# Shaping a minibinder against the viral receptor CrmE

A binder for this site on CrmE, a TNF-receptor-like protein from Oryzopoxvirus, had to cover a greasy helix and loops rich in aromatic and aliphatic side chains while accommodating the charged groups beside them. Burying hydrocarbon is favorable, but burying a charge without a partner is costly. All structures and outcomes here were computed, and none was measured.

Target sequence: MYKYSNYILYLLILVTVARSSDSKCGVSEYYNKEHDICCRLCPAGSYAEQLCTKDNDTVCNQCPPNTFLSIPNYISSCLSCRGKCINDHVEDKPCTATSNRICKCKENKTCVLKTYDNSCRVCI

Starting minibinder: QNILRIIRRFAREFVKASGGNSLMALILRQAFSQFEDKFRESDDDNIEEALNELRKMMKFMSQFAKFSFSEKQQEILPSFKELFEMFKELFKKQ

The two are predicted to dock like this:
């Protein structure tokens, strides 16, 4: 076993047993522990430019082109969409602010490896 | 490859340590998928794109740790810059 991989995994086990705090907020909220308050999540397709404060709500902005977030969130940037579908791949679903690009195989090709969200990685 | 398995396991355990946050799980799964794509496309001359995606994944983990982990939990982990360097060393050994 590699020294660093065992060390890192051991640390994560210790973090788990140190027990995180329970959720203090509702389904559509996040806890901002700096201010000890619950705050509104940004809607899908947007990101948190500024987190909430005691005086101001979360500041949300639209995901830039070629980025997305598919669920309500409080993260500071959107995820990059999957690259263009090339070679034996064609686009099945486009990149939008709320959804990632999905690739499928060209006609007469078979997908043998998929991503977690059903985009095809390998066509043969 | 062993490196993909190690990093995938690290991401999975990170989500467990946070209490199974569904938002974190989805975000990290996507970030790992982007890393996996670039890693599988890389060769000896083109590993930098994969390393860039790994760095992005580590940055998301850092943000999640600030809001999901207690101060005790954060003290146990090395910085995410240090973690990135540790994973980068795994590439050299693979």
């Amino acid at each position: 076993m590699y020294k660093y991989s065992n060390y890192i995994l051991y640390l994560l086990i210790l973090v788990t047993v140190a027990r995180s705090s329970d959720s203090k907020c509702g389904v559509s909220e996040y806890y901002n522990k700096e201010h000890d308050i619950c705050c509104r999540l940004c809607p899908a397709g947007s990101y948190a430019e500024q987190l909430c404060t005691k005086d101001n709500d979360t500041v949300c902005n639209q995901c830039p082109p070629n980025t997305f977030l598919s669920i309500p969130n409080y993260i500071s940037s959107c995820l990059s969409c999957r690259g263009k579908c090339i070679n034996d791949h064609v686009e099945d679903k486009p990149c939008t602010a709320t959804s990632n690009r999905i690739c499928k195989c060209k006609e007469n090709k078979t997908c043998v490896l998929k991503t977690y969200d059903n985009s095809c990685r390998v066509c043969i | 490859q062993n490196i993909l398995r190690i990093i995938r396991r690290f991401a999975r355990e990170f989500v467990k340590a946070s209490g199974g946050n569904s938002l974190m799980a989805l975000i990290l799964r996507q970030a790992f998928s982007q890393f996996e794509d670039k890693f599988r496309e890389s060769d000896d001359d083109n590993i930098e794109e994969a390393l860039n995606e790994l760095r992005k994944m580590m940055k998301f983990m850092s943000q999640f740790a600030k809001f999901s982990f207690s101060e005790k939990q954060q003290e146990i982990l090395p910085s995410f810059k240090e973690l990135f360097e540790m994973f980068k060393e795994l590439f050299k050994k693979q």

A script made substitutions in the binder, each time working from the best design so far, called the baseline.

## R9F + E36Q + S70W + L90V

Binder R9 lay against target L9, E36 formed a salt bridge with target R121, S70 grazed target K33, and L90 touched target Y2. Swapping in these substitutions left a far weaker predicted binder. It could not be placed reliably on the target. The lost salt bridge may have contributed, but no substitution could be singled out.

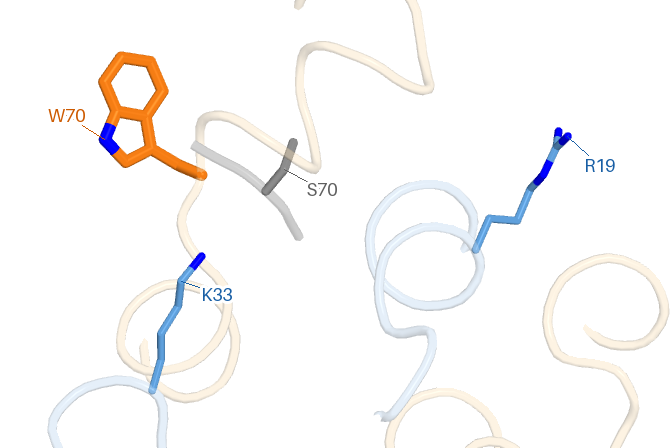
S70W near target R19 and K33, with the old side chain gray, the new one orange and target residues blue. The close-ups each come from a single predicted structure, whose polar contacts are dashed; the text follows the consensus of the predictions, so the two can differ.

## R9K + F10N + Q30E + K38D

Binder R9 touched target L9, and F10 met target I8 and L12. Q30 contacted target F68, L79 and Y116, hydrogen bonding to the last, while K38 had no steady partner. Predicted affinity sank far below the baseline, and the binding mode became uncertain. Placing asparagine and a carboxylate against largely nonpolar surfaces plausibly hurt.

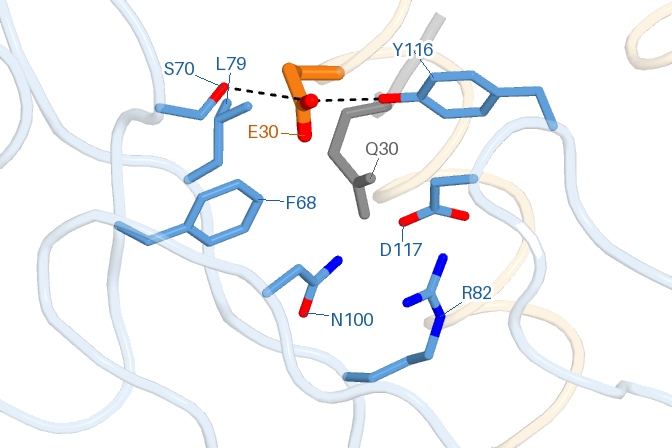
Q30E with target F68, L79 and Y116.

## E13R

Binder E13 rested on target L12. With arginine there, the binder was expected to bind about equally well, so the baseline stood. R13 kept the contact, suggesting that the side chain's hydrocarbon stem mattered more than its charge.

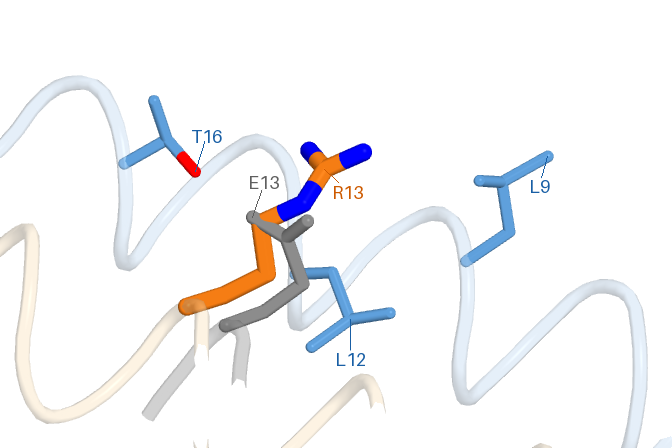
E13R with target L9, L12 and T16.

## R9W + R29V + Q34Y + S70E

Binder R9 touched target L9, R29 leaned on target Y116, Q34 hydrogen bonded to the backbone of target S80 and C81, and S70 brushed target K33. These substitutions greatly weakened predicted binding. No dependable complex emerged, so contacts could not explain the loss.

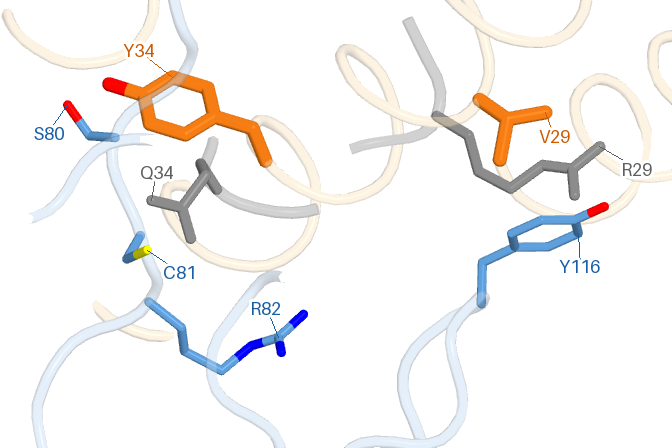
Q34Y and R29V with target S80, C81, R82 and Y116.

## I76V

Binder I76, in helix 4, sat against target L11 and V15. Swapping in valine left a roughly equal predicted binder, and it was not kept. V76 met target I13 instead, and binder F10 gained target L14. The greasy helix apparently offered alternative contacts of similar value.

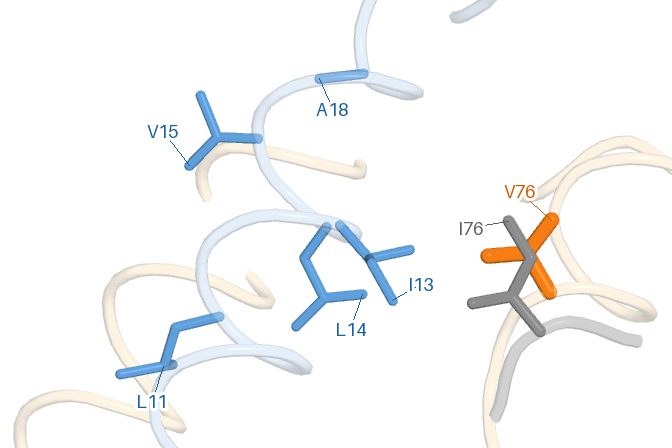
I76V with target L11, I13 and V15.

## L26T

Binder L26, in helix 2, touched I71 in a target loop. The variant's predicted affinity rose far above the baseline, and it became the new baseline. T26 still touched I71, while binder Q73 gained target R19. A smaller, partly polar residue may have seated better against the loop, though the contacts hardly explained so large a gain.

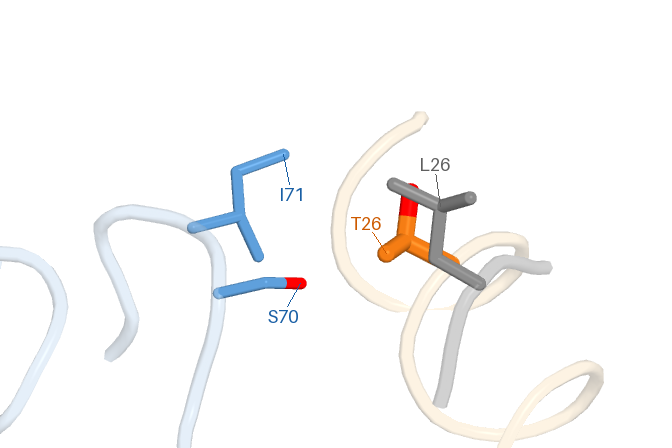
L26T with target S70 and I71.

## F64W

Binder F64, in helix 3, nestled against target Y74 and I75. With tryptophan, the binder was predicted to bind worse. W64 kept both partners, but binder L23 lost target Y74, and binder Q73 and I76 lost side-chain contact with target V15. The larger ring may have pushed the surfaces out of register.

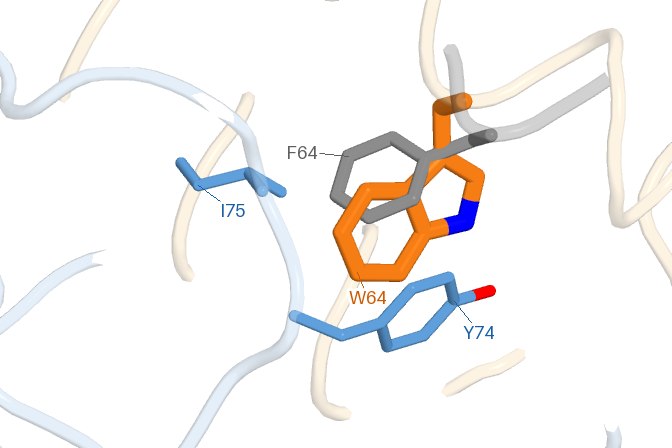
F64W with target Y74 and I75.

## S18A + E36L + M86Q + L90F

Binder S18 had no steady partner, E36 paired with target R121, M86 covered target Y7 and I8, and L90 touched target M1. The combination sharply weakened modelled binding and left the placement unresolved. Removing a salt bridge and making a hydrophobic contact polar were both plausible causes.

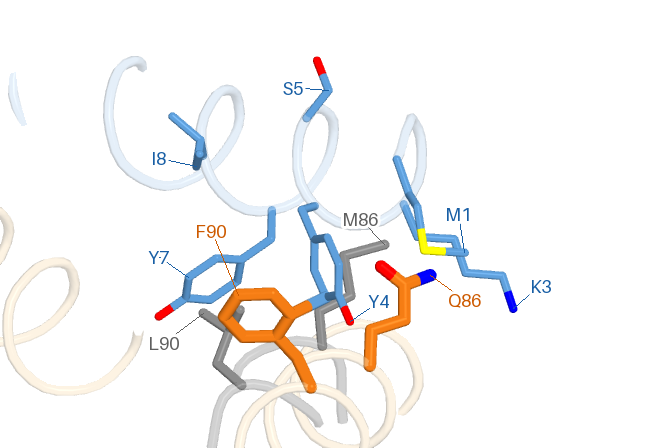
M86Q and L90F with target M1, Y7 and I8.

## F14W + K16G

In binder helix 1, F14 only skimmed target L12, and K16 skimmed target R19. Swapping in this pair gave a much weaker predicted binder. W14 reached target L14, G16 had no steady partner, and the binder shifted, separating its F10 from target I8 and its Q30 from target F68. Added bulk or glycine's poor helix propensity could have been responsible.

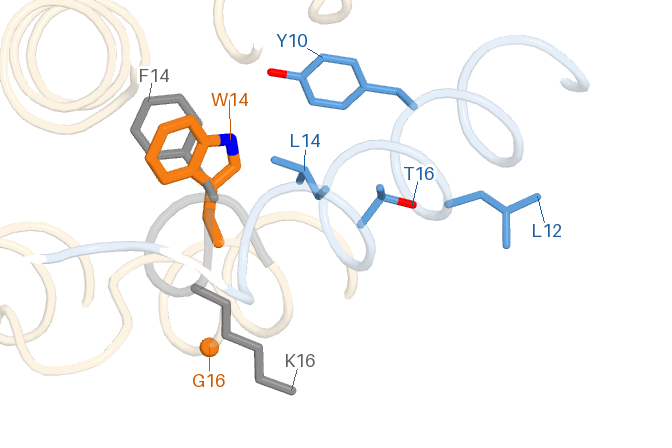
F14W and K16G with target L12, L14 and T16.

## F10H + I27L + K66L + Q73E

Binder F10 touched target I8 and L12, and I27 touched target I75 and L79. K66 bonded through its backbone to target K33 and formed a salt bridge with target E34. Q73 met target V15 and R19, hydrogen bonding to the V15 backbone. Predicted affinity fell far below the baseline, with no trustworthy binding mode. A polar replacement for F10 was again a suspect, but was never tested alone.

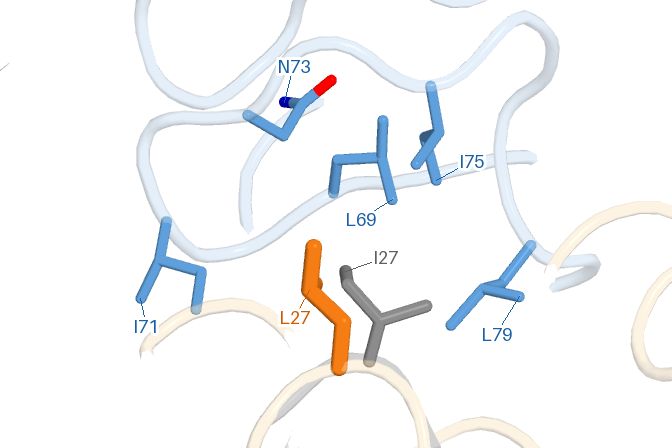
I27L with target I71, I75 and L79.

## D37N + F60R

Binder D37 formed salt bridges with target R82 and R121, while F60 covered target I75 and L79. With both replaced, the binder was expected to bind far worse. Its position was uncertain, but the chemistry suggested two penalties: the arginines lost a counter-charge, and a hydrophobic patch faced a cation.

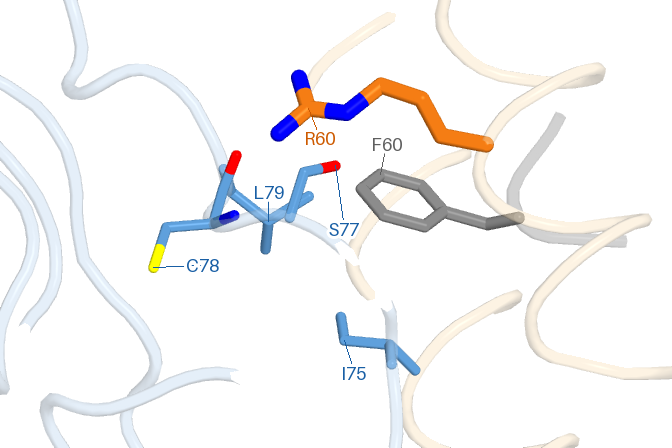
F60R, laid onto the earlier design's pose, with target I75 and L79.

## K66R

Binder K66 made a backbone hydrogen bond to target K33 and a salt bridge with target E34. Arginine left predicted binding essentially as it was, and lysine stayed. R66 preserved both interactions, suggesting that either cation served.

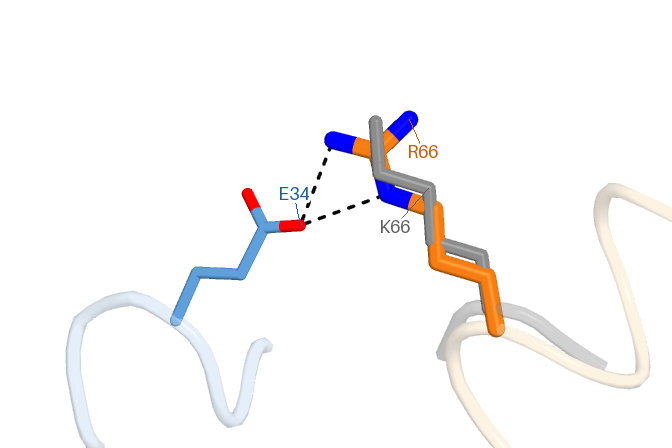
K66R with target E34.

## I6V + S33D

Binder I6 touched target S5, and binder S33 lay against target Y116. Swapping in this pair produced a stronger predicted binder, which became the baseline. The binder shifted, and V6 met target Y4. D33 contacted target T115 and Y116, hydrogen bonded to the Y116 backbone and formed a salt bridge with target R121. These interactions may have outweighed repulsion from nearby target D117, although I6V could have shared the credit.

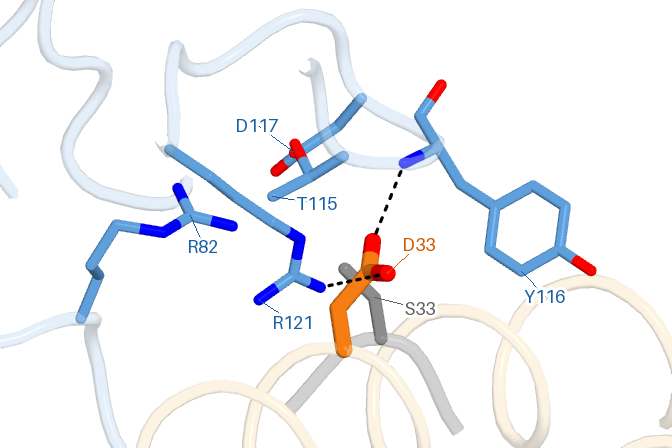
S33D with target T115, Y116, D117 and R121.

## R9K + L23M + Q34M + F67V

Binder R9 now grazed target Y4, and Q34 only brushed target S80, C81 and R82. L23 touched target N73 and Y74, while F67 met target N32, L51 and Y74. Predicted affinity rose above the baseline, and all four substitutions were carried forward.

K9 had no steady partner, M23 added target I71, M34 settled against target R82, and V67 retained only target Y74. Flexible methionines may have fitted the loops better, but their effects were not isolated. R9K had also appeared in a much poorer design, showing how little a group's outcome says about one member.

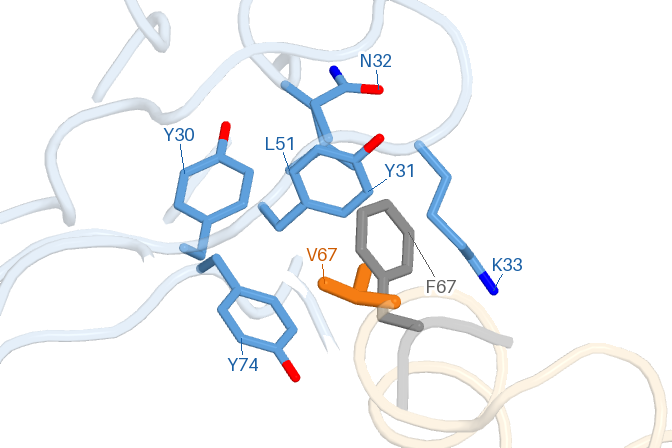
F67V with target N32, L51 and Y74.

## E36K

Binder E36 lay against target R121 and formed a salt bridge with it. With lysine, the binder was predicted to bind worse. K36 had no steady partner, and binder R29 and D33 lost hydrogen bonds to target Y116. Charge reversal probably loosened this whole patch, consistent with the poor designs containing E36Q and E36L.

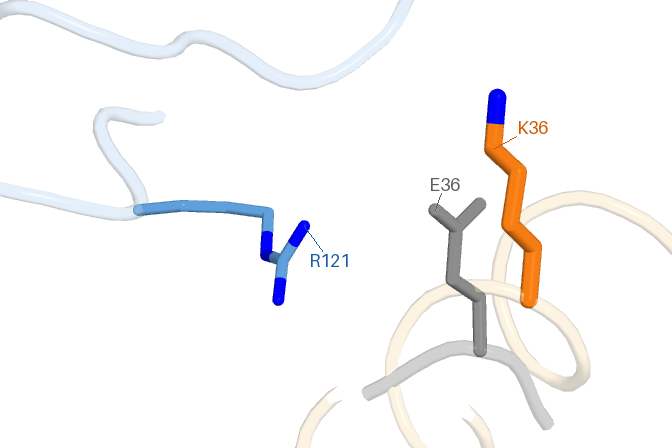
E36K with target R121.

## K38R

Binder K38 made no lasting target contact. Arginine left predicted binding about level and was not retained. R38 also found no partner, so the position probably contributed little directly. Binder R29 lost its hydrogen bond to target Y116 without evident cost.

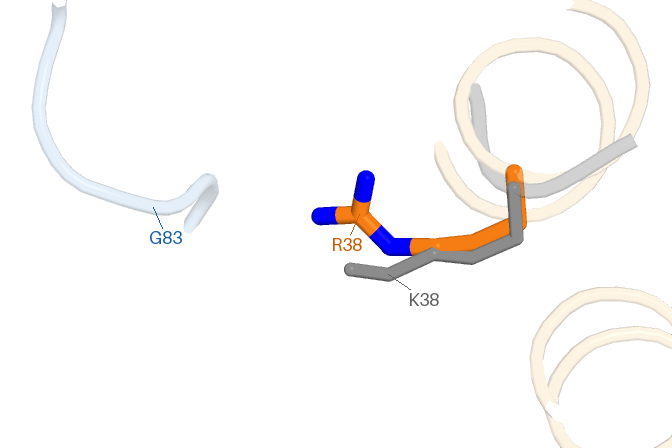
K38R near target G83.

## The resulting design

The best design carried I6V + R9K + L23M + L26T + S33D + Q34M + F67V. It was predicted to bind far better than the start, with a confidently modelled interface.

Final sequence: QNILRVIRKFAREFVKASGGNSMMATILRQAFDMFEDKFRESDDDNIEEALNELRKMMKFMSQFAKVSFSEKQQEILPSFKELFEMFKELFKKQ

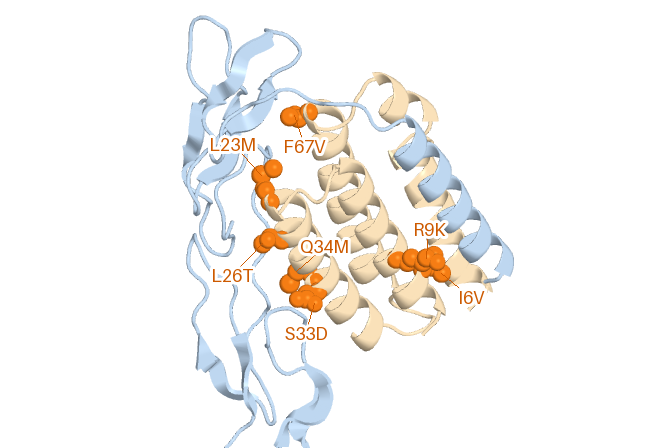
The final complex, with the target pale blue, the binder pale orange and side chains differing from the start as orange spheres.

## What this target wants

The predictions favored closely fitted coverage of the target loop spanning F68 to L79, using binder M23, I27, F60 and F64, with Q30 and Q63 supplying hydrogen bonds. Threonine at binder position 26 was the clearest single gain, whereas enlarging F64 to tryptophan was unfavorable.

Facing target R82 and R121, the predictions favored acids at binder positions 33, 36 and 37, although only position 36 was tested alone. Along the target's greasy helix, the favored designs kept nonpolar residues at binder positions 10, 76 and 86. Binder position 13 tolerated either charge, and positions 38 and 66 accepted lysine or arginine.

The predictions argued against a positive charge at binder position 36 and, on evidence from combined substitutions only, against glycine in helix 1 or polar replacements for binder F10, F60 and M86.